Designing a minibinder against a thioredoxin-like fold protein

The target is a thioredoxin-like fold domain-containing protein from Cyanophyceae.

Target sequence: MDAMPILKETDHTRGSLSAALLMMTYGTYQCPYSEQAHKTTQKLCQSLGDQFCFVFRHFPQPDIYPQSRKAAETAEAAGSQGKFWEMHDKLFDNTDKLDDASLVEYADELGLDVPQFLHELGYHLHASRIQSDIDSAKQYGVKKSPTFFISVRHQGTEKLETLVQQILTVALKNAG

Starting binder sequence: MKFLLIIVLRALKAIKKKGKKFTITIISVDIDDKKGKATIKVKVKDDDDDDKDHYLTITFRPIKDKNGNRWLIIVITYW

Predicted complex (target, then binder):
Amino acid sequence: MDAMPILKETDHTRGSLSAALLMMTYGTYQCPYSEQAHKTTQKLCQSLGDQFCFVFRHFPQPDIYPQSRKAAETAEAAGSQGKFWEMHDKLFDNTDKLDDASLVEYADELGLDVPQFLHELGYHLHASRIQSDIDSAKQYGVKKSPTFFISVRHQGTEKLETLVQQILTVALKNAG
Amino acid sequence: MKFLLIIVLRALKAIKKKGKKFTITIISVDIDDKKGKATIKVKVKDDDDDDKDHYLTITFRPIKDKNGNRWLIIVITYW
């Protein structure tokens, strides 16, 4: 059994699924290490263009990060209105401002239907989708945020070494 | 497998040279040639932040799919 999690139709993807490099991240919006990973991943996306596909899965850690579950629900509620990635970016740009009032402000700034957004948060309409990500994290041995699963299609060592260096830069800058 | 390990170790060395503010220490290397898998445990210390050491596990495995395409699977976890 390979260690790469199986993509689902419901996964949030940024970039082409035919890309040579696919990076799946289990992340936490309130986590500074996931925030740093987000920033360096955006740079990697710019550098690789259509050869990079990014997949984000929720791994909220409410025992450590009390606002992390609601932040994940916020991203999904925005996603139901076609703005998942916009909210995703806003949440990681504001990891120290994830209180309820701030989340409403972000929804308003993105032009969401705010009454619908609040309805979906209040009734926890995305909890089972987020639980599916948590269950897949458990299945694949994810214990901490962020965790990266990367597949690289390659033809030889020269380009592979450069890609590996770029990938490890993302991971190691999270530590620093 | 040894060739891939050299690639990963070179990448780690290149990052260490660029990031002079932190120290990368290889704690262990486990090579399982029979499973085609290698695991590297790494400690990262921010030289300017005395209260934080970070530990990662890097697992890599070359595979071939049924169409003959070569893939490298990399899993990076923190512990």
């Amino acid at each position: 059994m390979d260690a790469m999690p199986i993509l689902k139709e419901t996964d949030h993807t940024r970039g082409s699924l035919s890309a040579a490099l696919l990076m799946m991240t289990y992340g936490t919006y309130q986590c500074p290490y996931s925030e740093q990973a987000h920033k360096t991943t955006q740079k990697l996306c710019q550098s690789l263009g259509d050869q990079f596909c990014f997949v984000f899965r929720h791994f909220p850690q409410p025992d450590i990060y009390p606002q992390s579950r609601k932040a994940a629900e916020t991203a999904e509620a925005a996603g139901s209105q076609g703005k998942f990635w916009e909210m995703h970016d806003k949440l990681f740009d504001n990891t120290d401002k994830l209180d309820d009032a701030s989340l409403v402000e972000y929804a308003d700034e993105l032009g969401l239907d705010v009454p619908q957004f609040l309805h979906e948060l209040g009734y926890h309409l995305h909890a089972s989708r987020i639980q599916s990500d948590i269950d897949s994290a458990k299945q694949y041995g994810v214990k901490k945020s962020p965790t990266f699963f990367i597949s690289v299609r390659h033809q030889g060592t020269e380009k592979l070494e450069t890609l590996v260096q770029q990938i490890l830069t993302v991971a190691l800058k999270n530590a620093g | 497998m040894k060739f891939l390990l050299i690639i990963v170790l070179r990448a780690l060395k290149a990052i260490k040279k660029k990031g002079k503010k932190f120290t990368i220490t290889i704690i262990s290397v486990d090579i399982d040639d029979k499973k085609g898998k290698a695991t590297i445990k790494v400690k990262v210390k921010d030289d300017d932040d005395d209260d934080k050491d970070h530990y990662l596990t890097i697992t890599f495995r070359p595979i071939k799919d049924k169409n003959g395409n070569r893939w490298l699977i990399i899993v990076i976890t923190y512990w």

Every structure and binding outcome here is a computed prediction, not a measurement.

1. Q: Binder His54, in strand 3, touches target Tyr33 and Ala175 and hydrogen-bonds to both. What does H54R do? A: Predicted binding is stronger. Arg54 keeps these contacts except the bond to Ala175, while binder Leu56 and Val75 reach target Leu172 and Asp2, so the benefit may be indirect. This variant becomes the parent sequence, the basis for edits and comparisons until it is replaced.

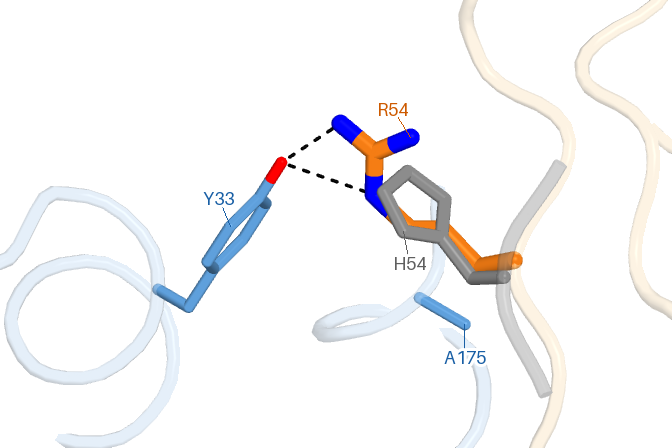
H54R by target Tyr33 and Ala175, with the old side chain gray, the new one orange and target residues blue. The close-ups each come from a single predicted structure, whose polar contacts are dashed; only those that persist from model to model count as bonds in the text.

2. Q: Binder Lys37 forms a salt bridge with target Asp2, Arg54 meets target Tyr33 and Ala175, and Leu72 in strand 4 contacts target Val152 and Leu160. How do K37R, R54P and L72V fare? A: They are predicted to be tolerated, but are not kept. Pro54 retains only its Tyr33 packing, while the two conservative edits preserve their contacts, which may suffice.

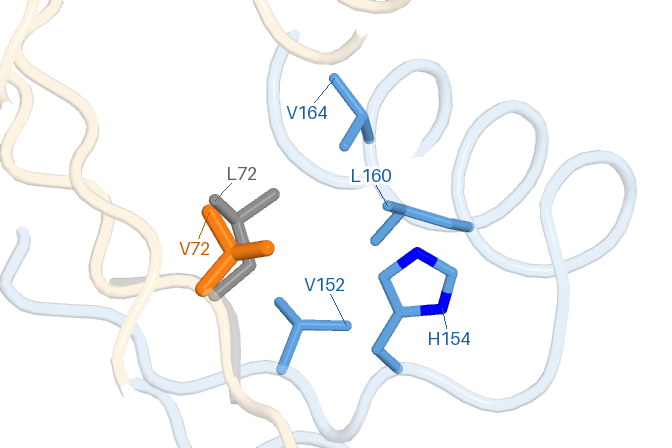
L72V near target Val152, His154, Leu160 and Val164.

3. Q: In binder strand 4, Arg70 and Ile74 pair backbones with target His154 and Ile150. What follows from R70D and I74L? A: Predicted binding is essentially unchanged, and the parent sequence stays. A hydrogen bond to target Gln155 goes, but both backbone pairings survive, probably holding the strand in place.

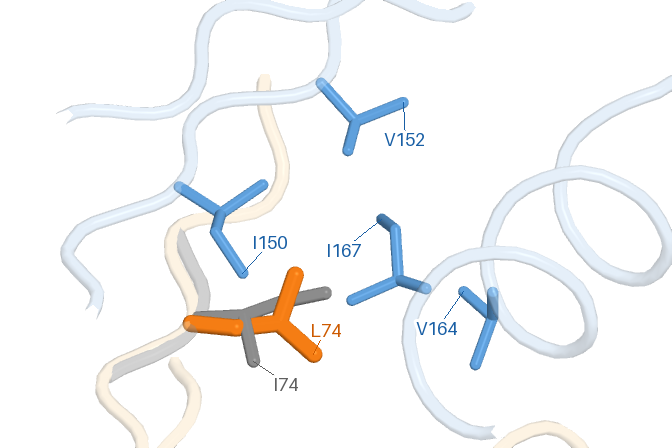
I74L among target Ile150, Val152, Val164 and Ile167.

4. Q: Binder Leu12 in helix 1 rests on target Leu168, Ile74 rests on target Ile150, and loop residue Lys52 has no regular partner. What about L12N, K52R and I74K? A: Predicted binding is far weaker, and no reliable bound arrangement emerges. Making two hydrophobic contact residues polar is the likely cause, though their effects cannot be separated.

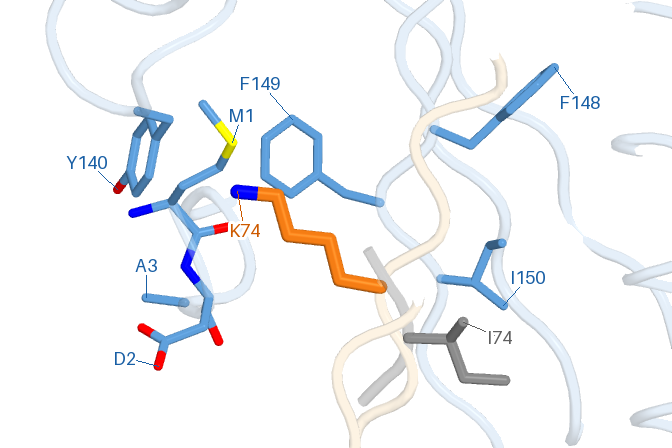
I74K laid onto the parent sequence's pose, near target Phe148, Phe149 and Ile150.

5. Q: Binder loop residue Gly19 makes no lasting contact, Ile74 touches target Ile150, and Val75 touches target Asp2 and Phe149. What do G19L, I74L and V75I bring? A: The combination is predicted to be advantageous and enters the parent sequence. Leu19 reaches target Lys173, Leu74 adds target Ile167, and Ile75 adds target Met1. Broader nonpolar packing plausibly helps, but no single edit can be credited.

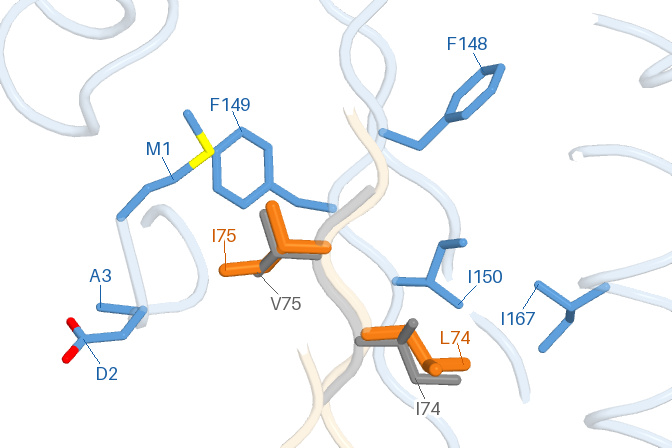
I74L and V75I with target Met1, Asp2, Phe149, Ile150 and Ile167.

6. Q: Binder Val44, in strand 2, sits against target Ala175. Does V44I matter? A: Predicted binding is reduced. Ile44 adds target Leu172, but binder Ile75 and Thr77 lose target Met1. The extra bulk may alter how the binder's sheet settles.

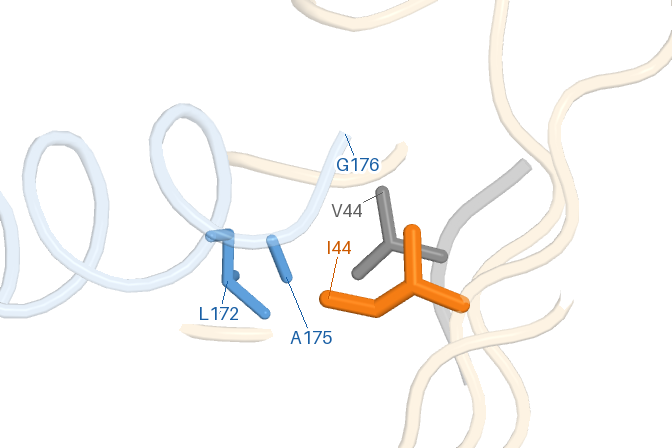
V44I beside target Leu172, Ala175 and Gly176.

7. Q: Binder Ile15 lies along the target helix at Gln165, Leu168, Thr169 and Leu172. Binder Trp71 covers target Ser151 through Arg153, and Leu72 meets target Val152 and Leu160. How do I15Y, W71H and L72W perform? A: This variant is expected to be a much weaker binder. Tyr15 keeps only Thr169 and Leu172, His71 hydrogen-bonds to Ser151 but covers less, and Trp72 retains the old contacts. Poorer hydrophobic fit may be responsible.

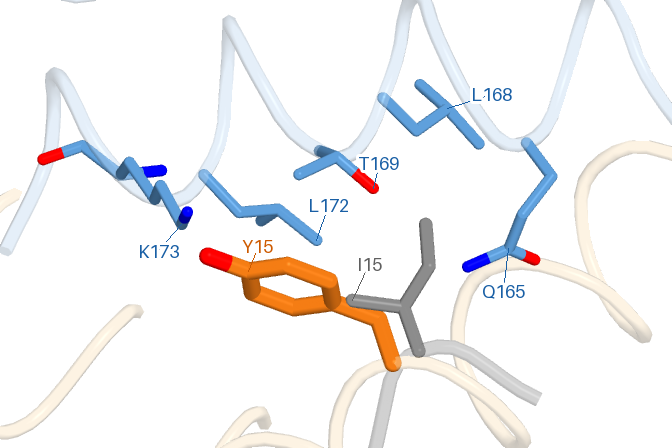
I15Y against target Gln165, Leu168, Thr169 and Leu172.

8. Q: Binder Ile15 rests on the target helix, Ile76 touches target Phe148, Ile150 and Ala171, and Tyr78 spans target Pro146, Phe148, Asn174 and Ala175. What happens with I15Y, I76W and Y78M? A: They are predicted to be severely damaging, leaving no dependable model of the complex. Two enlarged side chains may crowd the interface, and methionine lacks tyrosine's ring and hydroxyl.

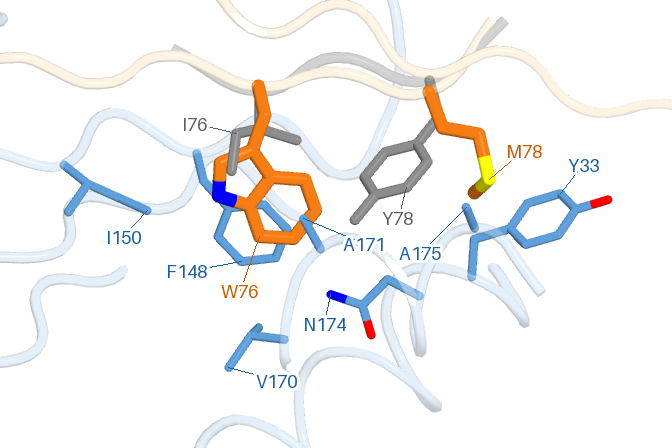
I76W and Y78M with target Phe148, Ile150, Ala171 and Asn174.

9. Q: Binder Arg61 in strand 3 makes a salt bridge and hydrogen bond with target Asp2, while Asn69 in strand 4 touches target Arg153. Where do R61N and N69W lead? A: Predicted binding is greatly reduced. Asn61 loses its partner, Trp69 engages target Gly156 and Thr157, and the binder shifts. Losing a polar anchor, adding a large ring, or both could move it.

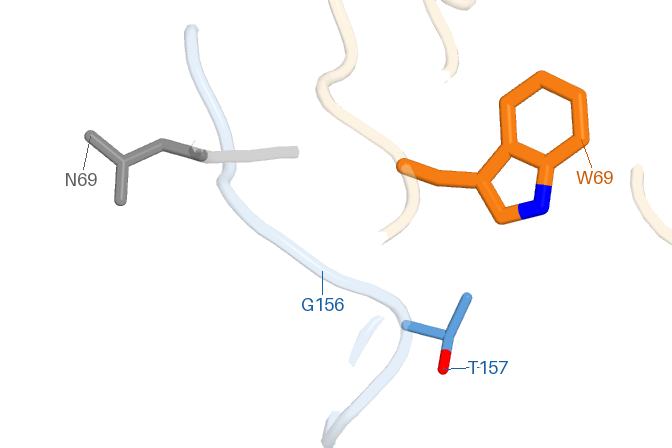
N69W by target Gly156 and Thr157, with the old binder laid onto the new pose.

10. Q: At the end of binder strand 4, Tyr78 nestles against target Phe148 and Asn174 and hydrogen-bonds to the target's Ala171 backbone, while Trp79 grazes target Lys144. What of Y78L and W79Y? A: Predicted binding is much weaker. The binder repositions, with Leu78 taking up backbone pairing with Phe148 and Tyr79 meeting target Thr147. Leucine cannot supply the hydroxyl that may help align the strand.

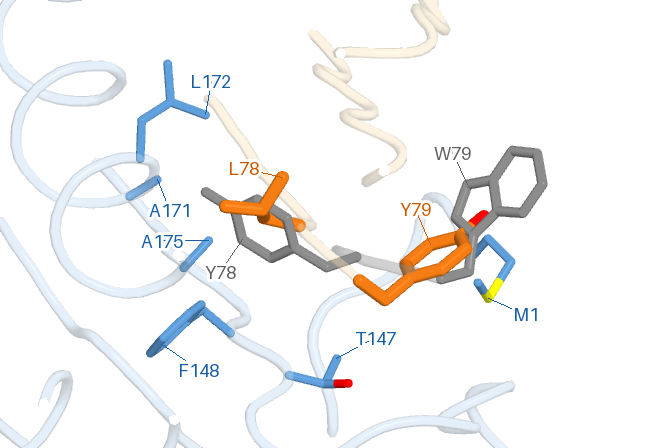
Y78L and W79Y near target Thr147, Phe148 and Ala171, with the old binder laid onto the new pose.

11. Q: Binder Val8, in helix 1, only just reaches target Val164 and Leu168. What is the effect of V8L? A: The edit is predicted to be highly damaging. Leu8 now packs against both, but binder Ala11 loses Val164 and Leu74 loses target Ile150. The longer side chain may act as a wedge.

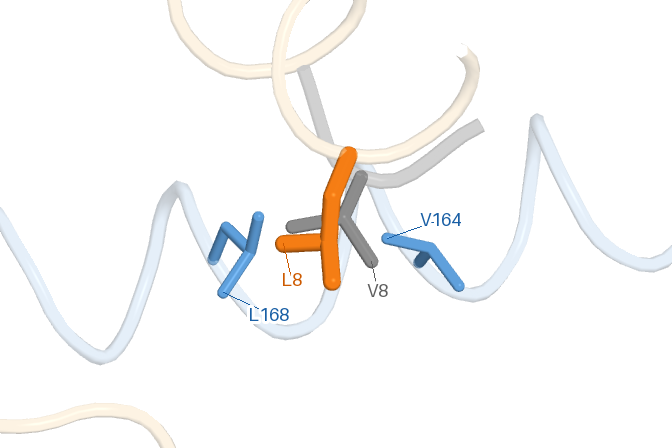
V8L facing target Val164 and Leu168.

12. Q: Binder Phe3 in helix 1 touches target Thr157, and Trp71 lies across target Ser151 through Arg153. How do F3Q and W71G compare? A: A weaker binder is expected. Gln3 hydrogen-bonds to Thr157, while Gly71 makes little contact. Glycine removes a broad packing surface and probably loosens the strand, though either edit could contribute.

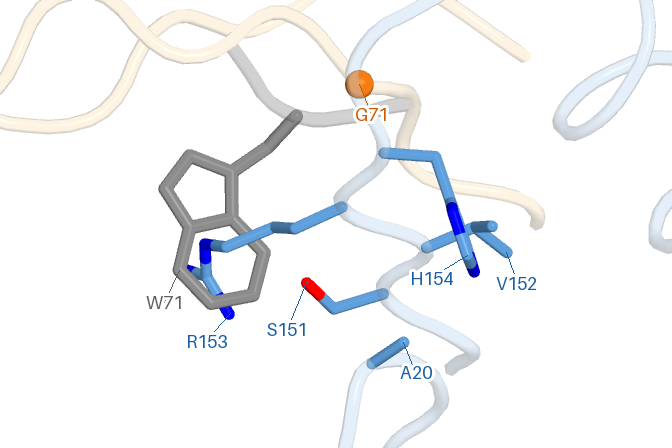
W71G alongside target Ser151, Val152, Arg153 and His154.

13. Q: Binder Leu72 pairs backbones with target Val152 and leans on target Leu160. What does L72K change? A: Predicted binding is weaker. Lys72 loses both interactions, merely brushing target Ser151 and Val152, and the binder moves. A charge probably suits this hydrophobic patch poorly, whereas valine fits in variant 2.

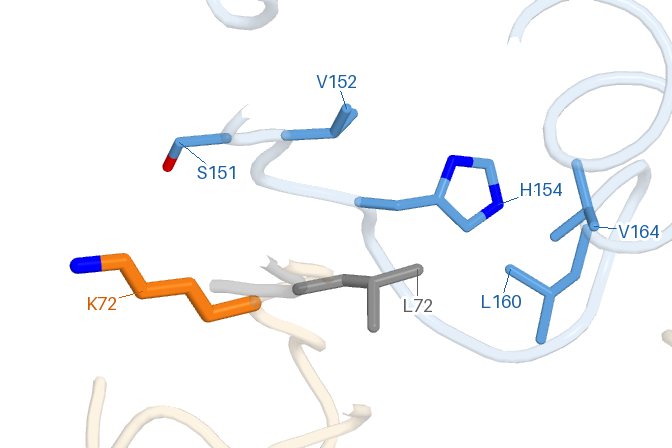
L72K near target Ser151, Val152 and Leu160.

14. Q: On binder helix 1, Ala11 contacts target Val164 and Gln165, and Ala14 skims the latter. What results from A11L and A14Q? A: Predicted binding is improved, and both edits join the parent sequence. Their partners stay the same and some earlier helix contacts disappear, so the contacts do not explain the gain. Leucine may simply bury more surface.

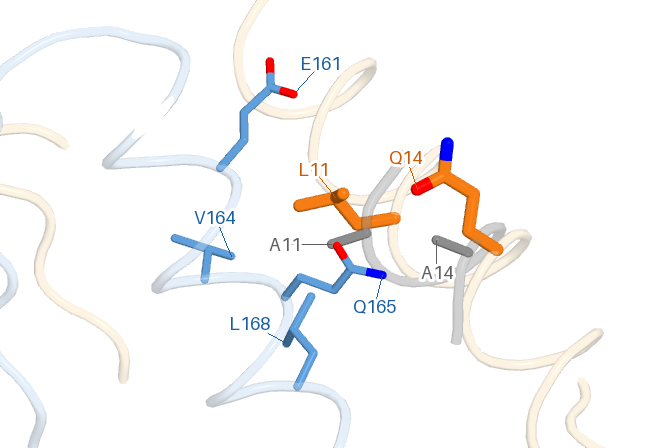
A11L and A14Q opposite target Glu161, Val164, Gln165 and Leu168.

15. Q: In the binder's sheet, Val44 touches target Ala175, Thr59 grazes target Met1, and Arg61 bonds to the backbone of target Asp2. How do V44K, T59S and R61Y turn out? A: Predicted binding is sharply reduced. Lys44 bonds to the target backbone at Leu172 and Lys173, Ser59 is disengaged, and Tyr61 keeps the Asp2 bond. Lost packing elsewhere, including binder Leu74 on target Ile167, may outweigh the new bonds.

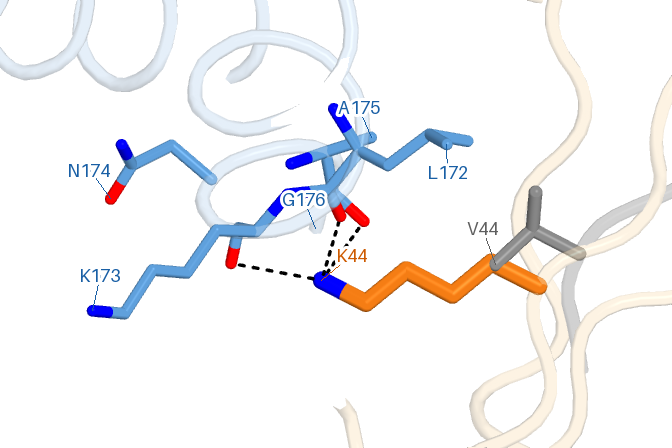
V44K beside target Leu172, Lys173 and Ala175.

16. Q: Binder Leu12 presses against target Leu168. What comes of L12Y? A: The edit is predicted to be damaging. Tyr12 finds no stable contact, and binder Leu74 loses its packing with target Ile150 and Ile167. The rigid ring probably fits less well than leucine.

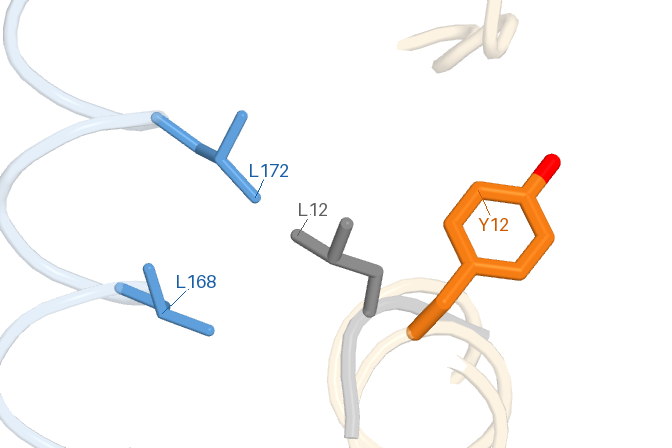
L12Y with target Leu168 and Leu172.

17. Q: Binder loop residue Lys35 brushes target Asp2, Leu72 meets target Val152 and Leu160, and Ile75 touches target Met1, Asp2 and Phe149. What do K35F, L72I and I75W do? A: A far weaker binder is expected. Phe35 has no steady partner, Ile72 loses its backbone pairing, and Trp75 only skims target Phe148. Strand 4 seems to sit poorly, perhaps because of tryptophan's size.

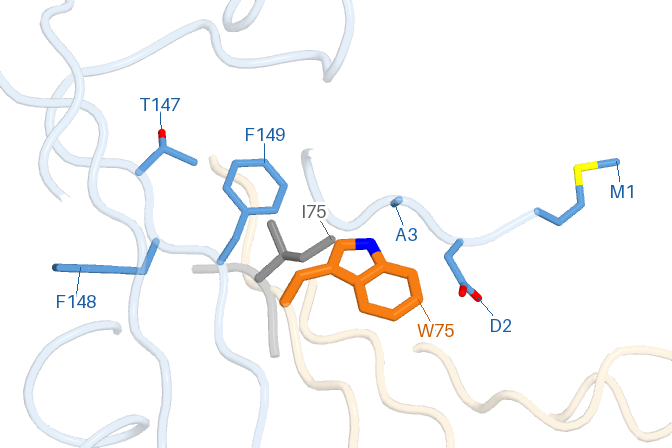
I75W near target Met1, Asp2, Phe148 and Phe149.

18. Q: Binder Arg70 packs and pairs backbones with target His154. How does R70E fare? A: Predicted binding is reduced. Glu70 keeps both interactions, so the contacts offer no explanation. Charge alone is a doubtful reason, since aspartate here, together with I74L, is predicted to be tolerated in variant 3.

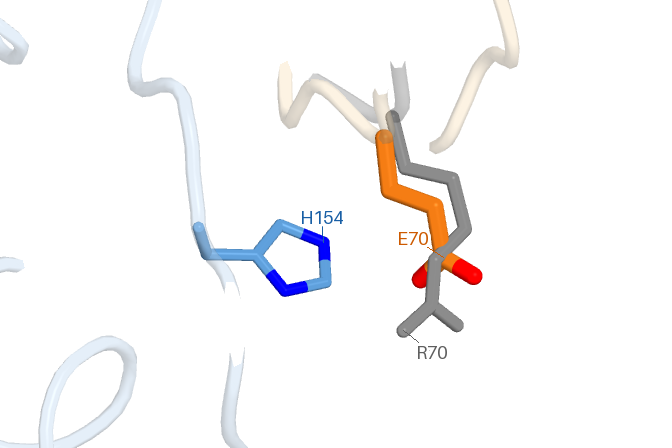
R70E next to target His154.

The best design is variant 14, which carries A11L, A14Q, G19L, H54R, I74L and V75I and is predicted to bind far more strongly than the starting binder.

Final binder sequence: MKFLLIIVLRLLKQIKKKLKKFTITIISVDIDDKKGKATIKVKVKDDDDDDKDRYLTITFRPIKDKNGNRWLILIITYW

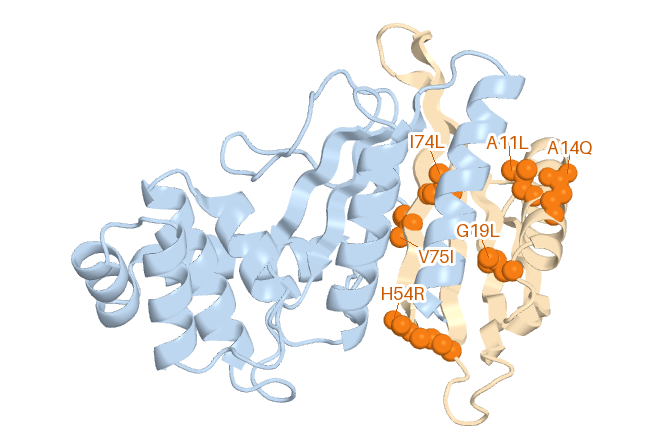
The final complex, with the target pale blue, the binder pale orange and side chains that differ from the start as orange spheres.

The predictions favor a binder whose strand 4 extends the target's sheet, with binder positions 70, 72, 74 and 76 pairing with target His154, Val152, Ile150 and Phe148. That strand does best with medium aliphatic side chains at 72, 74, 75 and 76, flanked by Trp71 and a hydrogen-bonding Tyr78. Against the target helix, the favored binder residues are Leu11, Leu12, Ile15 and Leu19, with compact valines at 8 and 44. At the edges, the preferred design places Arg54 by target Tyr33, and Lys37 and Arg61 by target Asp2. Many of these preferences rest on combined edits.

Single edits argue against extra bulk at binder positions 8, 12 and 44, lysine at 72 and glutamate at 70. Less directly, the predictions also disfavor large aromatics at 15, 75 and 76, and replacing Trp71 or Tyr78.